The starting design is a 120-residue nanobody, modelled against the beta-sandwich domain of the ATP synthase delta/epsilon subunit from Gleimia.

Target: MKTANMLQVEVVTRKAQLWSGNATSVVVPAADGDLGILPKREPILAVLRAGTIRLDSESEGRLEFQVTGGFVSVDADFVTVVAEDGHML

Starting design: DVQLVESGGGLVQPGGSLRLSCAASGDSISGYVVGWYRQAPGKQRELVATILPDGITAYADSVKGRFTISRDNAKNTVYLQMNSLRPEDTAVYYCNALKVLSRGRPLDYWGQGTLVTVSS

Backbone model:
Amino acid sequence: MKTANMLQVEVVTRKAQLWSGNATSVVVPAADGDLGILPKREPILAVLRAGTIRLDSESEGRLEFQVTGGFVSVDADFVTVVAEDGHML
Amino acid sequence: DVQLVESGGGLVQPGGSLRLSCAASGDSISGYVVGWYRQAPGKQRELVATILPDGITAYADSVKGRFTISRDNAKNTVYLQMNSLRPEDTAVYYCNALKVLSRGRPLDYWGQGTLVTVSS
């Protein structure tokens, strides 16, 4: 059951799921600068550069992931980050 | 398993056009995120264009306005139309099909690549 004003987030690489959970916000290193994602945003697909993904999780506090590139898909408060490679910091 | 075969690469002059095809077999790619990647000698592989199952697309800044990704699920094929080609577009182009699962490692399939050379 999704909590109101929360994002449902998956962060995966091609080899593994790095994290799955709910968050109040996600910031991703989009190609033209950091992109902030909040609940109820319009659908978006964006290409990522190497950099740091930051999210404010519901239950685990602020989490960070280092990635080498990839893309992010946002639709109906589902956020899927697909990284070429990466790890949780 | 999904097998991907790229075609349509070749030698073209600057300003020219090519259309790449990625033909899939073994399973339908209608549920996959499909992307075109490229790798020039001595450089890291980079995402060029990607298309979701529902048709939403995204492009690397270096190709926006020049390249178009599209999918034809009836033919189980994804295309990359490349216009206004430049020498810096020279690379091996790879097709990738990725499906994120509810748990575990995503399904991740690659083609063998097709060479695009842009040179006068």

Residues are numbered sequentially along each chain, not by an antibody scheme, and belong to the binder unless called the target's. All structures and binding effects here are model predictions, not experimental findings.

The nanobody sits against the target's strands and neighbouring loops. V33 in CDR1, framework L47, and T50, L52, I56 and A58 in CDR2 cover a hydrophobic patch formed by target L45, V47 and F71. Target R14 is surrounded by framework Y37 and W110 and by N96, L98, P106 and D108 in CDR3. Framework R45 forms a salt bridge with target E84. Each design is built on the running best and compared with it.

For binding to the target, is A58→G an upgrade or a downgrade? Neither; the prediction is a sideways move. A58 rests against target L45, whereas glycine only grazes target L45 and V47. I56 also loses contact with target L45, and L98 with target R14. The methyl group seems dispensable, but the starting design remains the running best.

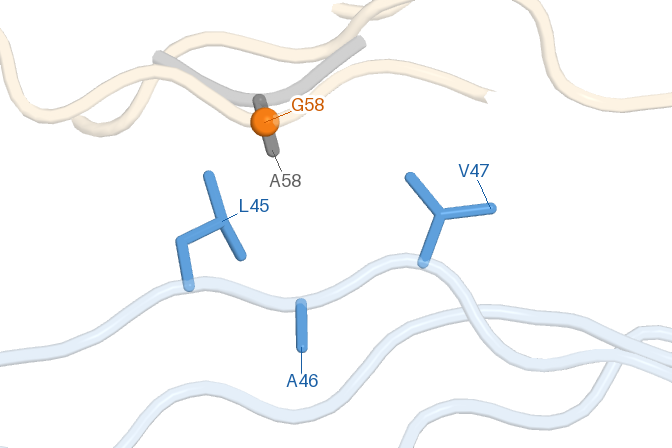
A58→G beside target L45, A46 and V47, with the old side chain gray, the new one orange and target residues blue. Each close-up shows one of several predicted models, with close polar atoms joined by dashes; the description keeps to bonds found in a majority of the models.

How does V100→Q affect affinity? Predicted affinity falls sharply. V100 in CDR3 lies against target T80, and with glutamine the model finds no reliable placement for the binder. A longer, polar side chain may fit poorly against this strand.

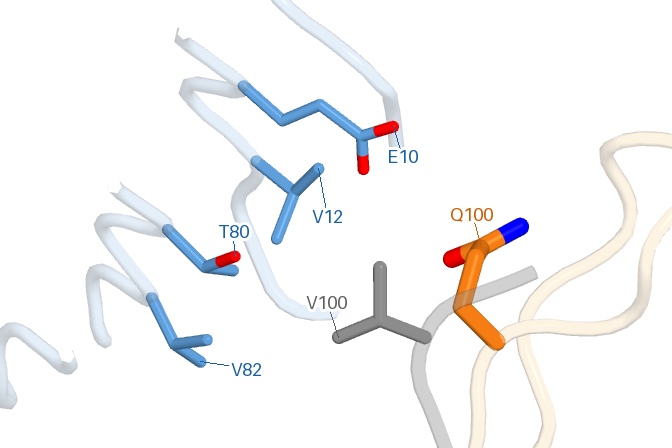
V100→Q, laid onto the earlier design's pose, near target E10, V12, T80 and V82.

Verdict on L52→V? Detrimental, by prediction. L52 meets target L45, leucine against leucine, while the valine design has no dependable pose. Valine is also hydrophobic, so the difficulty may be its shape, which branches close to the backbone.

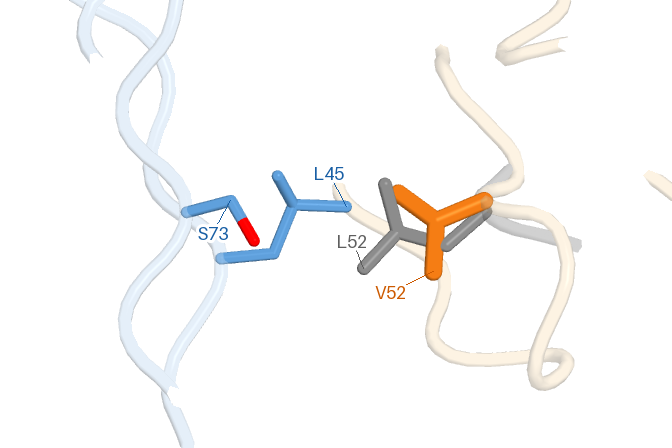
L52→V, laid onto the earlier design's pose, near target L45 and S73.

Is D108→P an upgrade or a downgrade? A large predicted downgrade. D108 lies against target R14 and forms a salt bridge with it. Proline removes the charge and constrains the backbone, either of which could explain why the complex becomes uncertain.

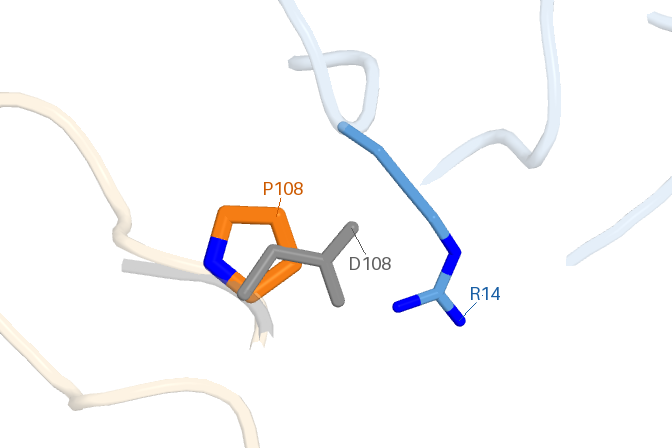
D108→P, laid onto the earlier design's pose, near target R14.

What does D54→N do to affinity? Predicted affinity increases. D54 in CDR2 puts a negative charge close to target D75. Asparagine is similar in size but neutral, and only brushes that residue, so the gain probably comes from relieving repulsion. This design becomes the running best.

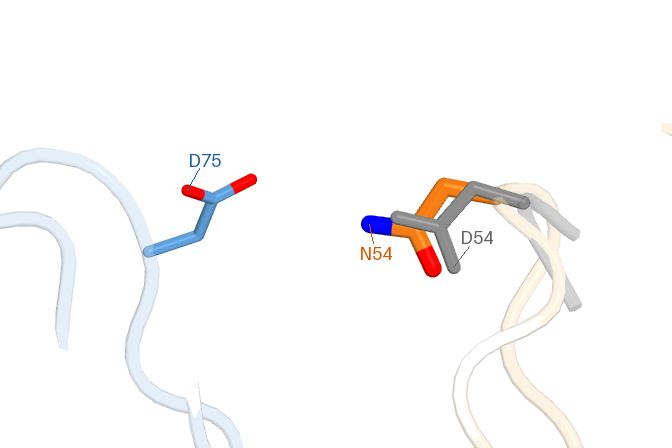
D54→N beside target D75.

Verdict on L52→W + V100→K? Strongly detrimental in the model. In the running best, L52 contacts target L45 and S73, and V100 contacts target V12 and T80. With a bulky ring at one site and a long, charged chain at the other, no convincing pose emerges. Either change could be responsible.

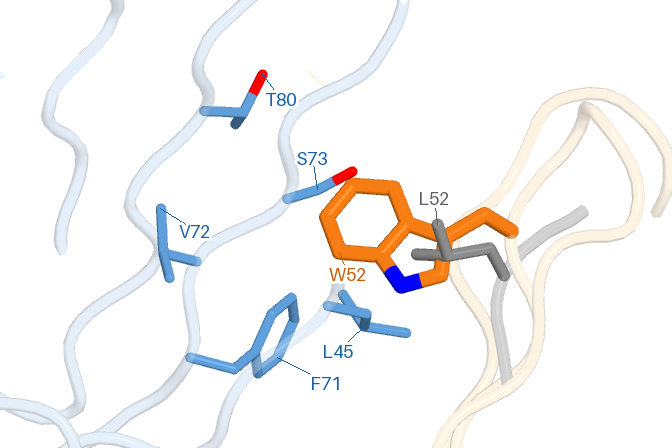
L52→W near target L45, F71, V72, S73 and T80.

Is V100→P a step up or down for binding? A large step down, as modelled. Valine's contacts with target V12 and T80 give way to an uncertain complex. Proline is compact and nonpolar too, so its restriction of the CDR3 backbone is a plausible cause.

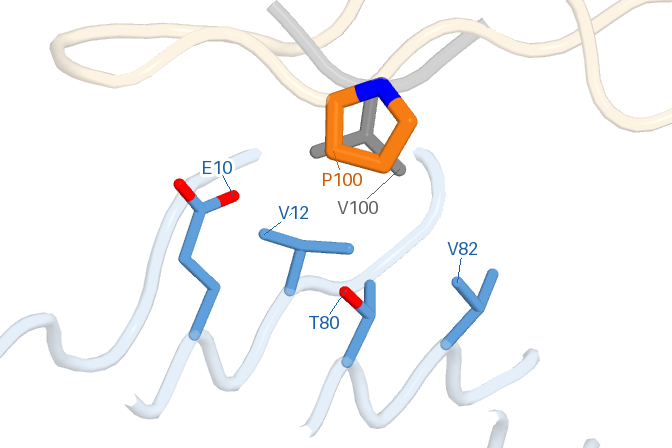
V100→P near target E10, V12, T80 and V82.

How does affinity respond to Y59→S + V100→I? It is predicted to decrease. Position 59 in CDR2 only skims target V47 with either side chain. Isoleucine at 100 keeps target T80 but trades target V12 for V82. That shift may matter, though the loss of the tyrosine ring cannot be excluded.

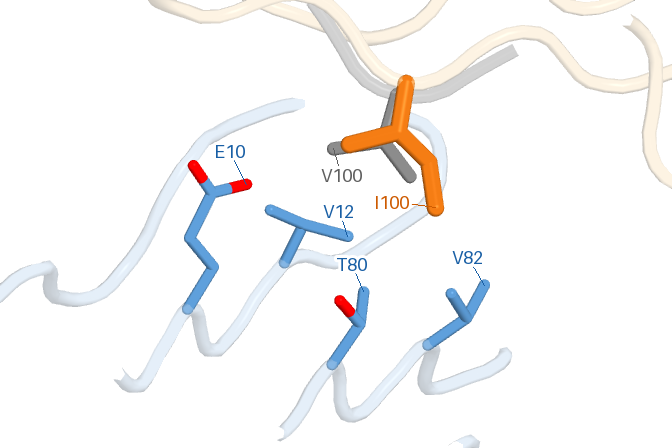
V100→I near target E10, V12, T80 and V82.

Verdict on G31→N + I56→L? Predicted to be beneficial. Position 31 in CDR1 makes no lasting target contact before or after. I56 rests on target L45, while leucine, branching farther from the backbone, also reaches target P43 and I44. Broader hydrophobic contact is a plausible explanation, although neither change is tested alone. Both enter the running best.

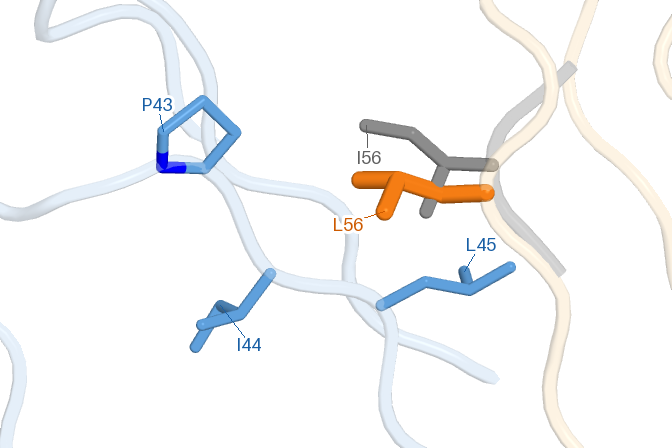
I56→L beside target P43, I44 and L45.

Is P106→V an upgrade or a downgrade? A predicted upgrade. Proline contacts target V12, T13 and R14, but valine retains only R14. A58 gains contact with target A46, while Y37 loses its hydrogen bond to target E84, V100 loses target V12, and R105 loses target K15. The contacts do not explain the gain; perhaps CDR3 settles more easily without proline. This is the new running best.

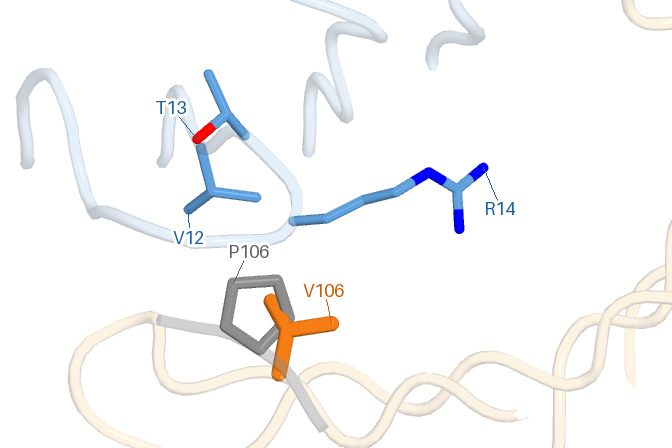
P106→V beside target V12, T13 and R14.

What is the effect of D108→W on affinity? A steep predicted decrease. Tryptophan cannot reproduce aspartate's salt bridge with target R14, and it adds bulk where several side chains already converge. The model cannot place this design with confidence.

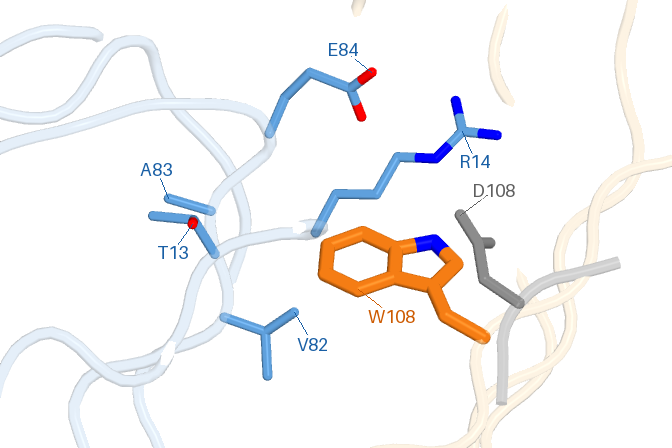
D108→W near target T13, R14, V82, A83 and E84.

Verdict on T57→P + D108→E? Strongly detrimental, by prediction. T57 in CDR2 makes only glancing contact with target L45, D108 pairs with target R14, and the new design has no trustworthy pose. Glutamate keeps the charge but may be too long, or proline may distort CDR2; the pair cannot tell us which.

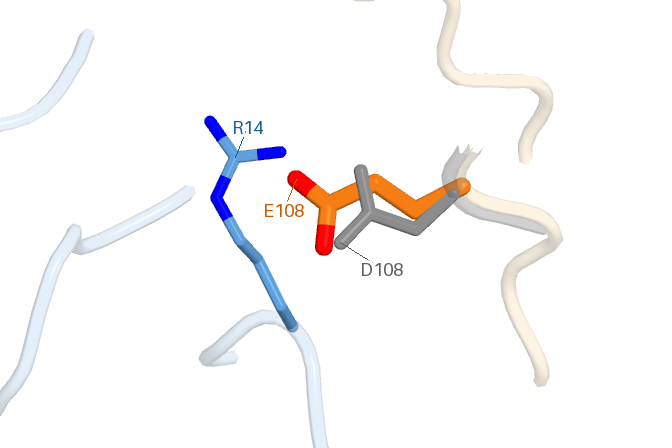
D108→E, laid onto the earlier design's pose, near target R14.

Does N96→D + L98→W upgrade or downgrade binding? It is a large computed downgrade. N96 hydrogen-bonds to target R14, and L98 lies against target R14 and V82. An acid near an arginine looks attractive, yet the binder's placement becomes unreliable. Tryptophan may crowd the site, or a second acid near D108 may be unfavorable.

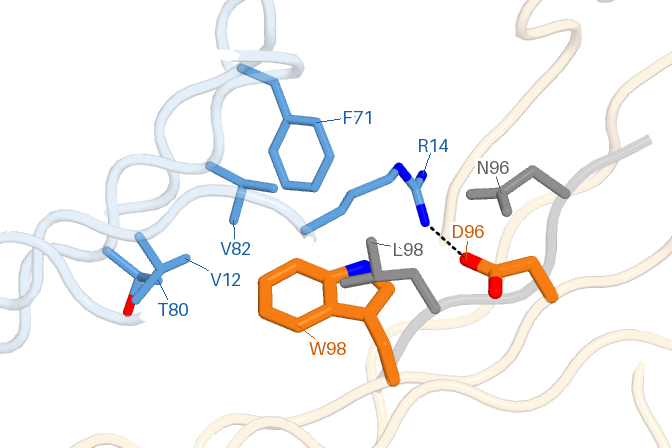
N96→D + L98→W near target V12, R14, F71, T80 and V82.

How does L52→K + D108→N affect affinity? Predicted affinity drops steeply. Lysine puts a charge where leucine meets hydrophobic target L45, and asparagine removes the charge that pairs with target R14. No reliable pose remains, and both changes are plausible causes.

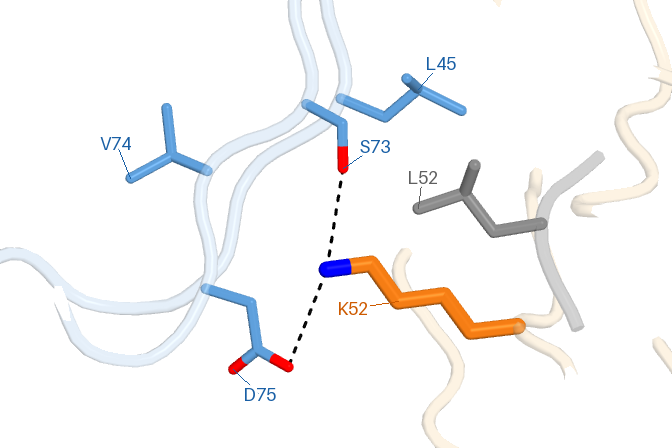
L52→K near target L45, S73, V74 and D75.

Verdict on L52→A + A58→G? Beneficial in the model. L52's contact with target L45, and A58's with target L45 and A46, dwindle to light touches, and L56 also leaves target L45. Meanwhile, framework K64 gains a salt bridge with target D32. The smaller side chains may let the binder shift to form it. A58→G alone is neutral in the starting design, but that does not isolate alanine's role here. Both changes join the running best.

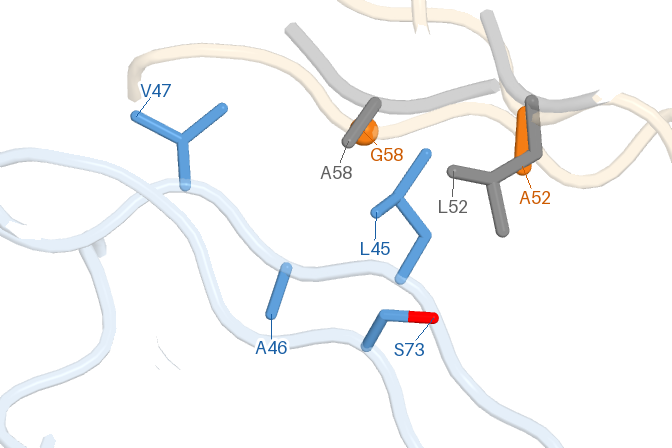
L52→A + A58→G beside target L45, A46, V47 and S73.

Is Y59→M + D108→Q an upgrade or a downgrade? A large predicted downgrade. Y59 brushes target A31 and V47, and methionine only the latter. Glutamine at 108 still lies against target R14 but forms no salt bridge. L98 loses target R14, though V106 gains target V12. The missing charge pair is the likeliest cause, in keeping with the other losses at 108.

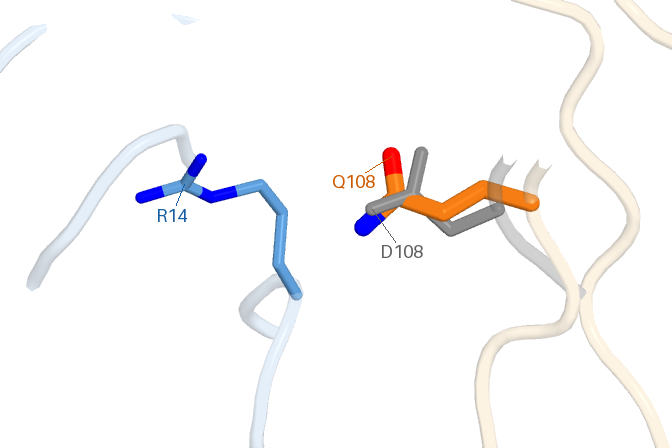
D108→Q beside target R14.

What does V100→T + G104→S do to affinity? It decreases in the prediction. V100 now only grazes target E10, V12, T80 and V82, and threonine keeps just the last two. Serine at 104 in CDR3 loses glycine's faint contacts with target E10, V12 and Q17. Added polarity at 100 or reduced flexibility at 104 could be responsible.

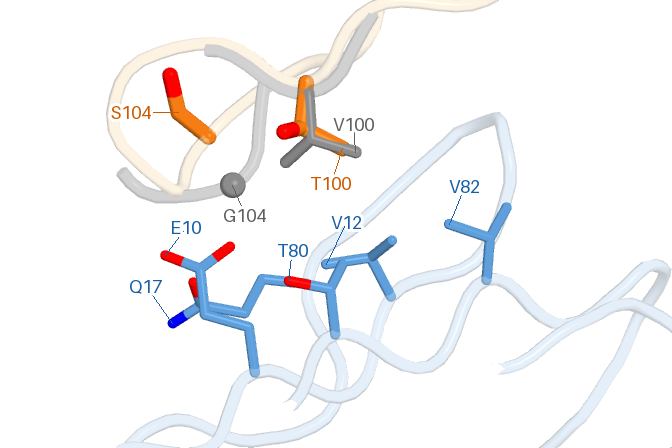
V100→T + G104→S near target E10, V12, Q17, T80 and V82.

Verdict on A52→F + R103→F? Predicted to be strongly detrimental. Where alanine skims target L45, phenylalanine presses against target L45, F71 and S73, yet the salt bridge between K64 and target D32 disappears. Position 103 in CDR3 brushes target Q17 either way. The ring at 52 may push the binder out of position, although that change is not isolated.

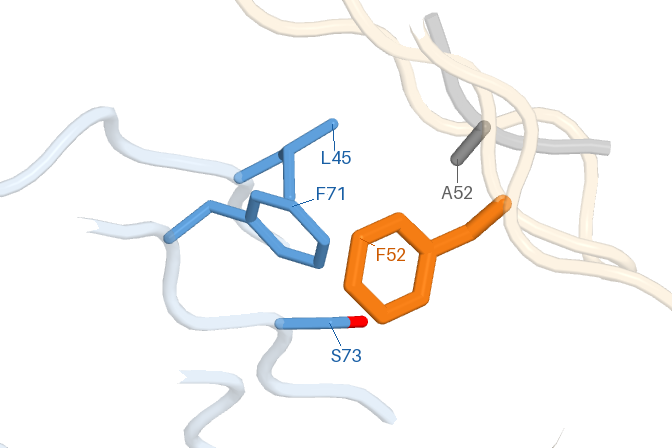
A52→F beside target L45, F71 and S73.

Is S28→L + V106→I an upgrade or a downgrade? Neither; predicted binding is about the same. Position 28 in CDR1 has no steady contact with the target in either form. Isoleucine at 106 rests against target R14 much as valine does, while L98 loses its contact there. The running best stands.

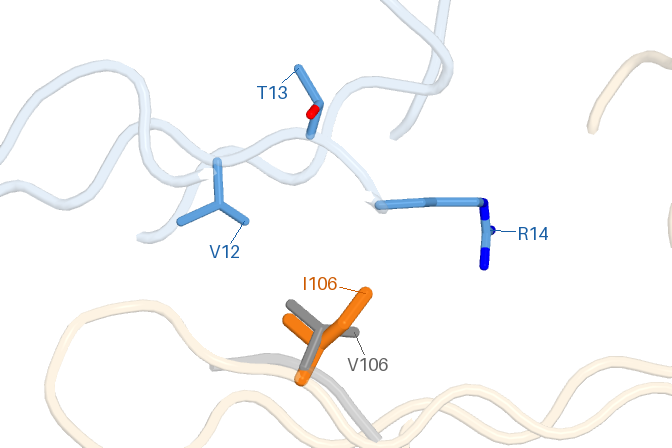
V106→I beside target V12, T13 and R14.

The best design overall carries G31→N + L52→A + D54→N + I56→L + A58→G + P106→V. It is predicted to bind far better than the start, and its interface is modelled with confidence.

Final design: DVQLVESGGGLVQPGGSLRLSCAASGDSISNYVVGWYRQAPGKQRELVATIAPNGLTGYADSVKGRFTISRDNAKNTVYLQMNSLRPEDTAVYYCNALKVLSRGRVLDYWGQGTLVTVSS

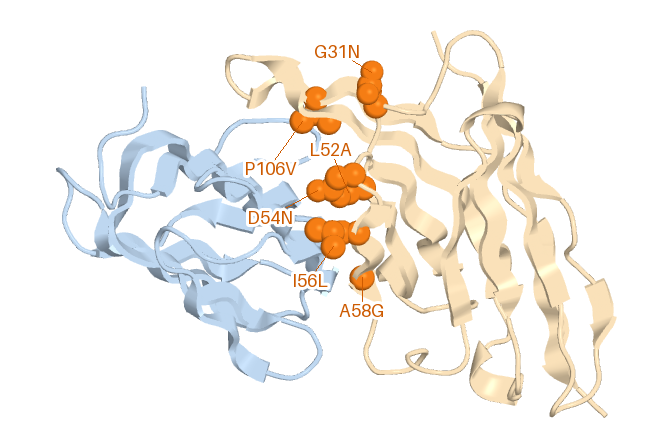
The whole final complex, with the target pale blue, the binder pale orange and side chains that differ from the start as orange spheres.

For this target, the predictions favor a binder that surrounds target R14. D108 supplies the salt bridge, Y37 and N96 the hydrogen bonds, and L98, V106 and W110 the nonpolar contact. Every design that replaces D108 fares far worse, while 106 does better with valine than proline and appears to tolerate isoleucine. Valine is the favored residue at 100, even though its final contacts are light.

On the hydrophobic patch, the predictions favor V33 and L47 over target F71, T50 against target L45, and leucine at 56 reaching target P43 and I44. Alanine at 52 does well together with glycine at 58. Around the edges, R45 pairs with target E84, K64 pairs with target D32, and neutral asparagine at 54 suits target D75.

The predictions argue against an acid at 54, glutamine or proline at 100, and valine at 52. Bulky or charged residues at 52 also look unfavorable, though they appear only alongside other changes. Here, a good fit and well-matched charges seem to count for more than added contact.